# Side-chain swaps in a minibinder against Imm1

The target was the bacterial immunity protein Imm1.

Target sequence: MGNWVERREFVPVSEPPAEMPEGIRIKYYSHGKTQELTADSLKRVLKKLRRGDWGDIYLADDPDMEDSYMQLESGKGLYALQYVKNVGVAGEETWWSTYDPDYLGSDEETDIDASDGQSIIFREYTTSDKETVMTAIEYFIHTGKLWDGIPWMKNWNEWVEE

Starting binder: SMKEKVEEILKKAQDQIEDGTLSEKEARKAAHRELHKLGLDNIAPPILRKLKKVLDNGEDVEKNVINYVVKLLR

In silico complex, binder last:
Amino acid sequence: MGNWVERREFVPVSEPPAEMPEGIRIKYYSHGKTQELTADSLKRVLKKLRRGDWGDIYLADDPDMEDSYMQLESGKGLYALQYVKNVGVAGEETWWSTYDPDYLGSDEETDIDASDGQSIIFREYTTSDKETVMTAIEYFIHTGKLWDGIPWMKNWNEWVEE
Amino acid sequence: SMKEKVEEILKKAQDQIEDGTLSEKEARKAAHRELHKLGLDNIAPPILRKLKKVLDNGEDVEKNVINYVVKLLR
């Protein structure tokens, strides 16, 4: 008899590249409606996010965002940034998220209005470091990779036999 | 089992909505809190989205949500 067990691994911050890479690797974004990322729309998306006009966005290679995606949910000075891979594949779905080390394991909730009120953003998955989050989003759009300059918490569920 | 615990959480949410104890939003958030305690935050959003759709359509939670959860927890 077995059970699913949550696993967490903390990815060390390393020294990121000095310059932002060129190009667009991530092809789609969604803020209510899925649209293509181009050099021009990238600039507008980043501006909307930095100004706080948008507090949420999905980013993916896939226009349906069914395989993997990066998602921002934010509000009131807190930012929850998550990359999800192998969406819906039991034992393989993996998350990399921002986190607050002072709130790890805490049940504290935020007032972030997540996904039309369908879910809760827990405090432990957030950071107040806006500029670091925006850099990580920009880096992800250019490269399809997680930015090394932000501490990530890797999280998955593992089947454990008794 | 974890499947049984998740099923119980979702049935409880359904019962709370049907008897008027909680609104749909309140019940989904209460269910999310319980899934969080089980360490299932990485699958809670899709489960809660499925629950909302099933409830909105007046469909059977046990039939339509449990099969989905079995897939996610395999």
């Amino acid at each position: 008899m077995g059970n699913w067990v949550e696993r967490r691994e903390f990815v060390p911050v390393s020294e990121p590249p000095a310059e932002m890479p060129e190009g667009i690797r991530i092809k789609y974004y969604s803020h209510g409606k899925t649209q293509e990322l181009t050099a021009d729309s990238l600039k507008r998306v980043l501006k909307k996010l930095r100004r706080g006009d948008w507090g949420d966005i999905y980013l993916a290679d896939d226009p349906d965002m069914e395989d993997s995606y990066m998602q921002l949910e934010s509000g009131k000075g807190l930012y929850a940034l998550q990359y999800v891979k192998n969406v819906g594949v039991a034992g393989e779905e993996t998350w990399w998220s921002t986190y607050d080390p002072d709130y790890l394991g805490s049940d504290e909730e935020t007032d972030i209005d997540a996904s039309d009120g369908q879910s809760i953003i827990f405090r432990e998955y957030t950071t107040s470091d806006k500029e670091t989050v925006m850099t990580a989003i920009e880096y992800f759009i250019h490269t399809g990779k997680l930015w090394d300059g932000i501490p990530w918490m890797k999280n998955w569920n593992e089947w454990v036999e008794e | 089992s974890m499947k049984e615990k998740v099923e119980e959480i979702l049935k409880k949410a359904q019962d709370q909505i049907e008897d008027g104890t909680l609104s749909e939003k309140e019940a989904r958030k209460a269910a999310h809190r319980e899934l969080h305690k089980l360490g299932l935050d990485n699958i809670a959003p899709p489960i809660l989205r499925k629950l909302k759709k099933v409830l909105d359509n007046g469909e059977d939670v046990e039939k339509n949500v449990i099969n989905y959860v079995v897939k996610l927890l395999r």

All structures and binding changes described here were computed, not measured.

## L to Y at position 73

This swap in the binder's helix 4 left predicted affinity essentially unchanged. Tyrosine lay against target W4, as leucine had, but the backbone hydrogen bond to W4 disappeared. Binder R28 gained one to target Q118. The starting design remained the parent.

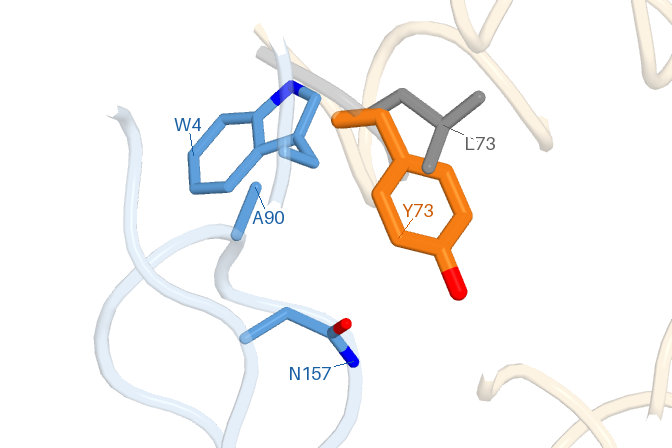
L to Y at position 73 beside target W4, A90 and N157, with the old side chain gray, the new one orange and target residues blue. Each close-up shows one of several predicted models, with close polar atoms joined by dashes; the text follows the consensus of the predictions, so the two can differ.

## M to F at position 2, R to E at position 74

Together, these swaps were predicted to impair binding. Binder M2 had rested against target W4, while R74 had grazed W4, A90 and G91. The variant could not be placed reliably, and neither swap could be blamed individually.

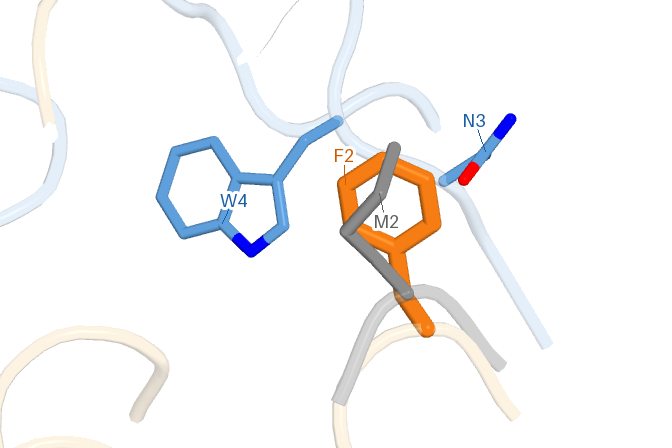
M to F at position 2, with target N3 and W4.

## R to K at position 49

Lysine here made little difference to predicted binding. The helix 3 arginine had only brushed target Q118, and lysine made no lasting contact, so there was apparently little to lose.

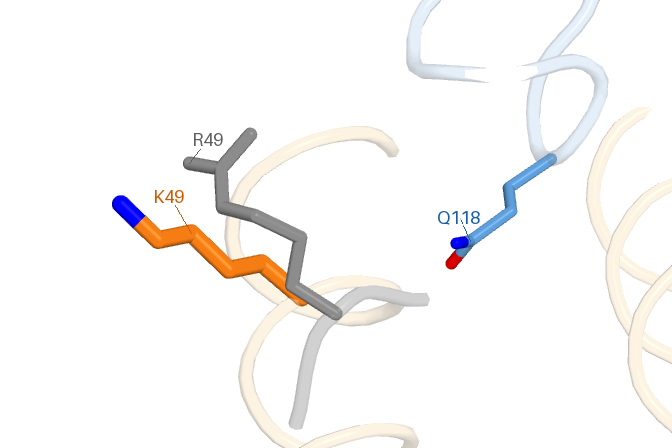
R to K at position 49, with target Q118.

## L to D at position 73

Predicted affinity held steady with aspartate. Residue 73 left target W4 for W159, and binder contacts with target N157 and G88 were lost, while binder K25 and R28 engaged target Q118. These shifts may have offset one another.

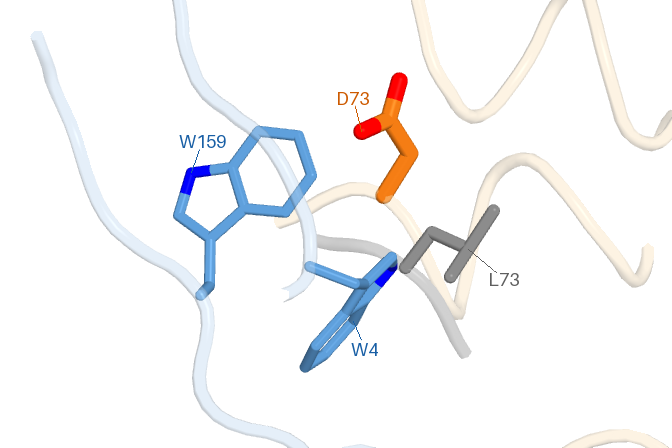
L to D at position 73 near target W4 and W159, with the old binder overlaid on the new pose.

## R to P at position 33

Proline was predicted to destabilize the complex. Binder R33, in helix 2, had lain against target I120 and formed a salt bridge with E109. Proline could not supply that charge and might also have distorted the helix. No dependable pose emerged.

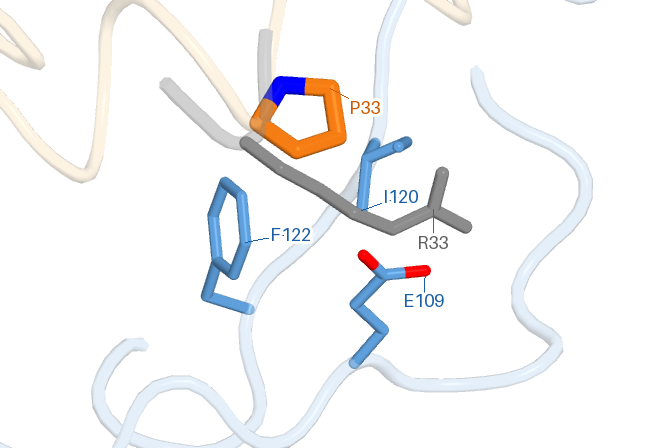
R to P at position 33, with target E109, I120 and F122.

## R to A at position 33

Predicted affinity fell with alanine, and the pose was again uncertain. Because alanine suits helices, the likelier explanation for both variants was the loss of arginine's charge and reach toward target E109 and I120.

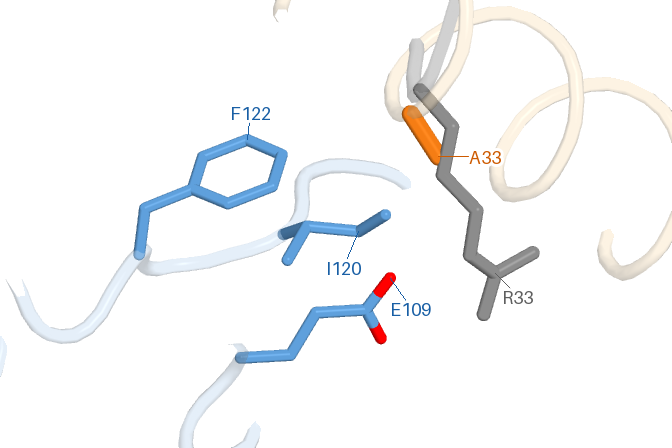
R to A at position 33, with target E109, I120 and F122.

## G to R at position 39, N to W at position 42

This pair left predicted binding about level. In the binder's loop, R39 kept glycine's backbone hydrogen bond to target N157 and added salt bridges to E6, D107 and E124, but approached the positive R8. Binder W42 extended asparagine's contact with target W95 to W4, A90 and E93. Elsewhere, packing was lost between binder D41 and target Y125, and between binder L73 and target W4. Despite its added contacts, the pair was not kept.

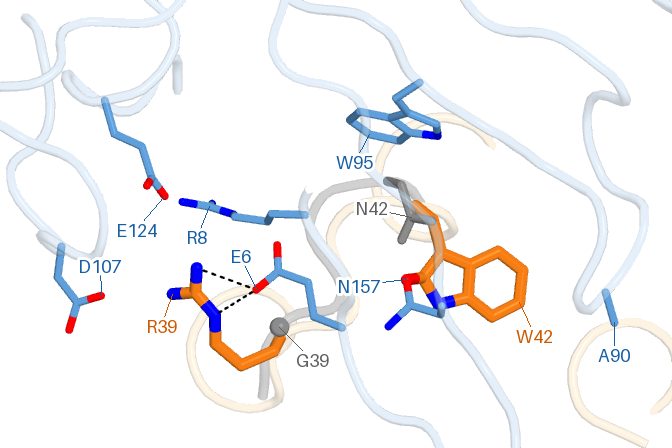
G to R at position 39 and N to W at position 42, with target E6, R8, A90, W95, D107, E124 and N157.

## G to D at position 39

Aspartate was predicted to impair binding severely, and its variant had no trustworthy pose. Glycine's backbone had hydrogen-bonded to target N157. Since the bulkier arginine had been tolerated alongside W42, repulsion from acidic target residues such as E6 seemed a likelier cause than size.

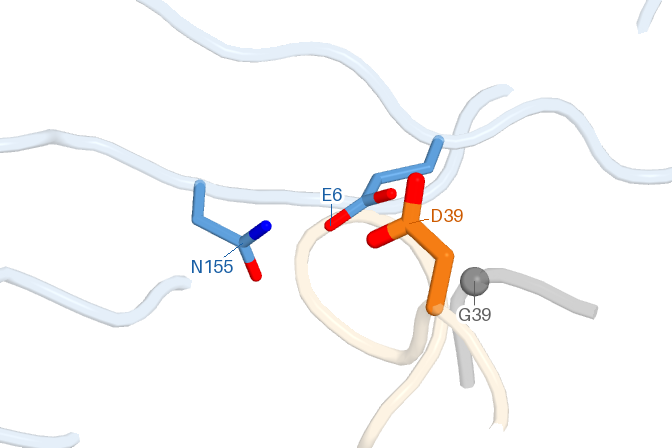
G to D at position 39 near target E6 and N155, with the variant overlaid on the parent's pose.

## R to Y at position 28

Tyrosine was predicted to stabilize the complex. Where the helix 2 arginine had only skimmed target Q118, tyrosine settled against it, plausibly helped by its broad, rigid ring. Binder D41 also gained contact with target F122, although binder M2 lost target W4 and binder G39 lost its bond to N157. This variant became the parent.

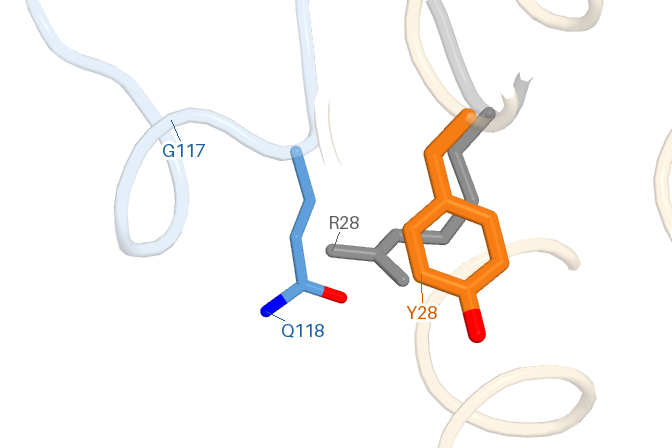
R to Y at position 28, with target G117 and Q118.

## Y to N at position 28

With asparagine, predicted affinity fell. It still touched target Q118 and added a hydrogen bond, while binder K25 gained a salt bridge to target D116 and binder D41 lost target F122. The new polar contacts apparently could not replace the aromatic surface, so Y28 stayed.

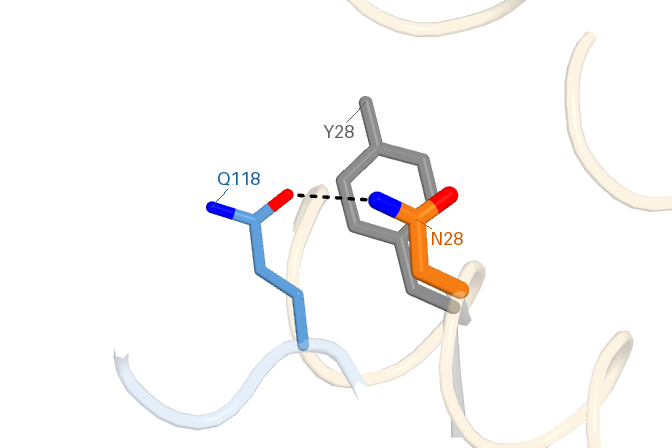
Y to N at position 28, with target Q118.

## H to R at position 36

This helix 2 swap was predicted to improve binding. Histidine had hydrogen-bonded to target D107 and lain against F122. Arginine retained the F122 contact, formed salt bridges with D107 and E124, and hydrogen-bonded to the S106 backbone. Binder G39 also regained its bond to target N157. Pairing with the acidic patch probably outweighed repulsion from nearby target R8, and R36 joined Y28 in the parent.

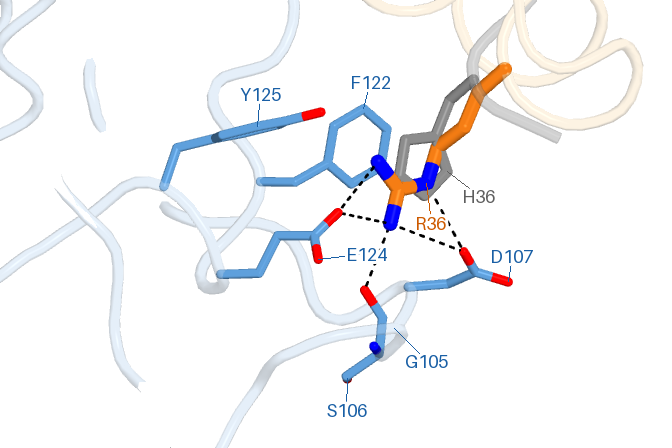
H to R at position 36, with target G105, S106, D107, F122, E124 and Y125.

## R to A at position 74

Shortening the binder's last side chain was neutral for predicted binding. Both residues made only glancing contact with target W4 and A90, suggesting that arginine contributed little. The parent was retained.

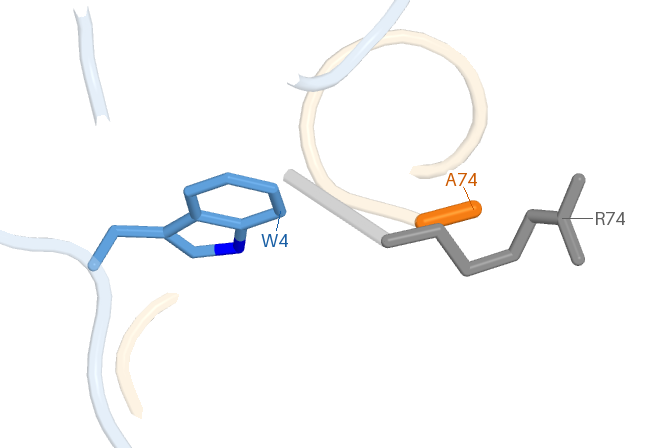
R to A at position 74, with target W4.

## D to N at position 41, N to M at position 42

Predicted affinity rose with these helix 3 swaps. Binder N41 preserved aspartate's packing against target F122 and Y125 and its hydrogen bond to Y125, without placing a negative charge beside E124. Binder M42 gave up asparagine's hydrogen bonds to target N155 and N157, but kept contact with W95 and added Y125. Less repulsion, better hydrophobic packing or both could explain the gain, as neither swap was tried alone. Both were carried forward.

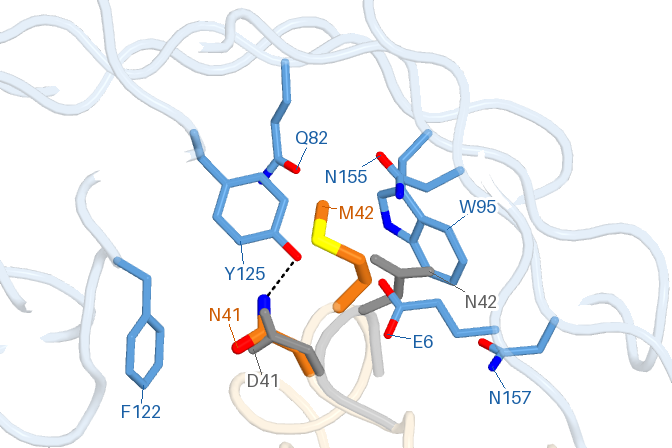
D to N at position 41 and N to M at position 42, with target E6, Q82, W95, F122, Y125, N155 and N157.

## E to D at position 26

Predicted binding scarcely changed, and the parent stood. Neither acid made persistent contact with the target from this helix 2 position. Binder R36 no longer sat close to target R8, but that brought no evident benefit.

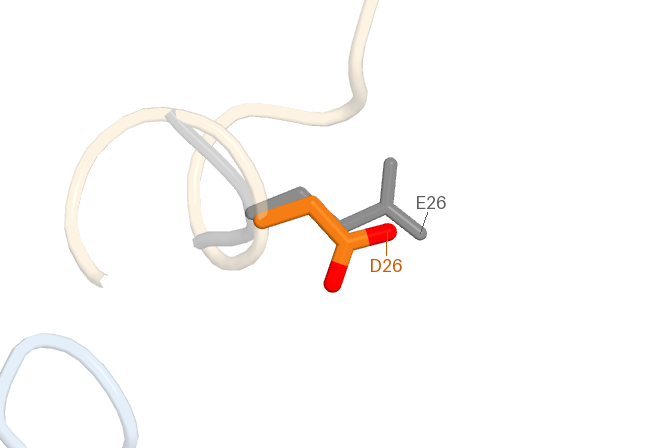
E to D at position 26, with no target residue close enough to show.

## K to E at position 3

This charge reversal in helix 1 had no appreciable effect on predicted affinity and was not kept. Neither side chain engaged the target consistently, which probably explained the tolerance.

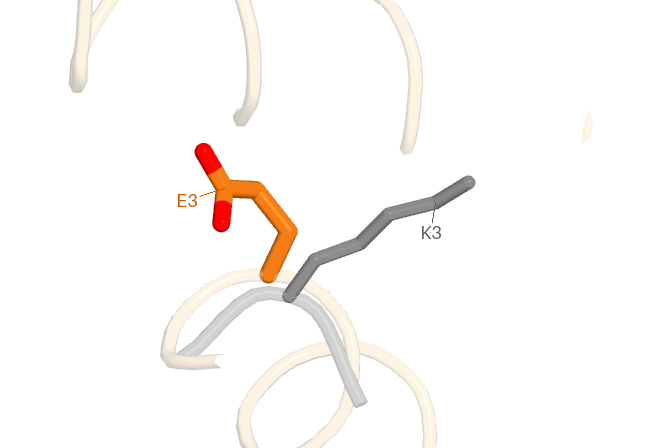
K to E at position 3, with no target residue close enough to show.

## R to K at position 36

Lysine was predicted to destabilize the complex. It kept the salt bridge to target D107 and the contact with F122, but lost E124 and the S106 backbone. Arginine's longer reach and branched, hydrogen-bonding tip seemed to matter beyond charge alone, so R36 stayed.

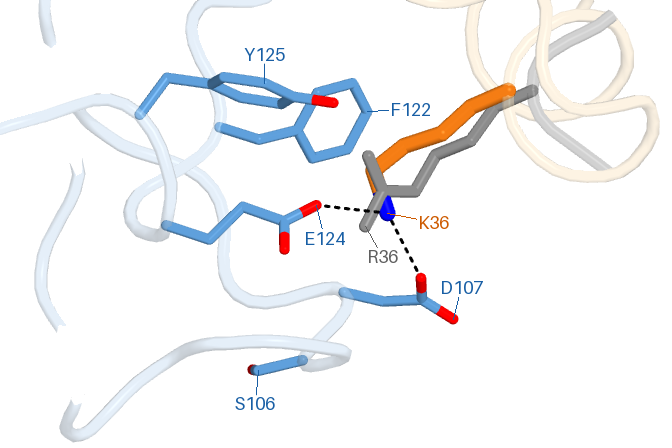
R to K at position 36, with target S106, D107, F122, E124 and Y125.

## The final design and what the predictions favored

The best design carried Y28, R36, N41 and M42. It had a confidently modelled interface and was predicted to bind far better than the starting binder.

Final binder: SMKEKVEEILKKAQDQIEDGTLSEKEAYKAAHRELRKLGLNMIAPPILRKLKKVLDNGEDVEKNVINYVVKLLR

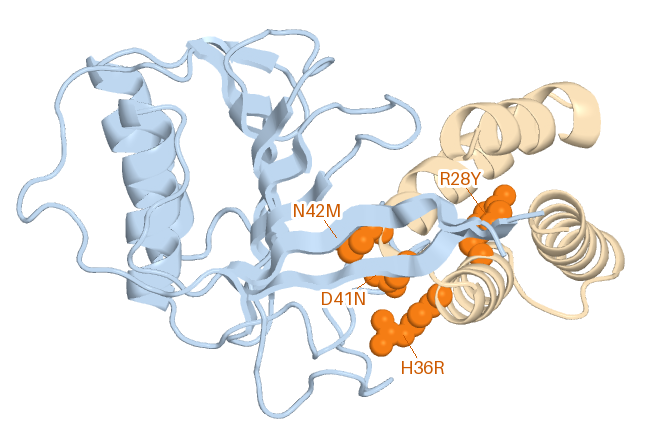
The final complex, with the target pale blue, the binder pale orange and the changed side chains as orange spheres.

Binder helix 2 and the start of helix 3 carried most of the interface. The predictions favored an aromatic ring at position 28 against target Q118, arginine at 33 for target E109, and arginine at 36 for target D107, E124 and the S106 backbone. Binder K29 and H32, never varied, covered target I120, with H32 also reaching S119 and F122. As a pair, a neutral hydrogen-bonding residue at 41 and a flexible hydrophobic one at 42 suited target F122, Y125 and W95.

Binder positions 3, 26, 49 and 73 tolerated the swaps tried, as did 74 with alanine. The predictions argued against an acid at 39, alanine or proline at 33, asparagine at 28, lysine at 36, and F2 combined with E74.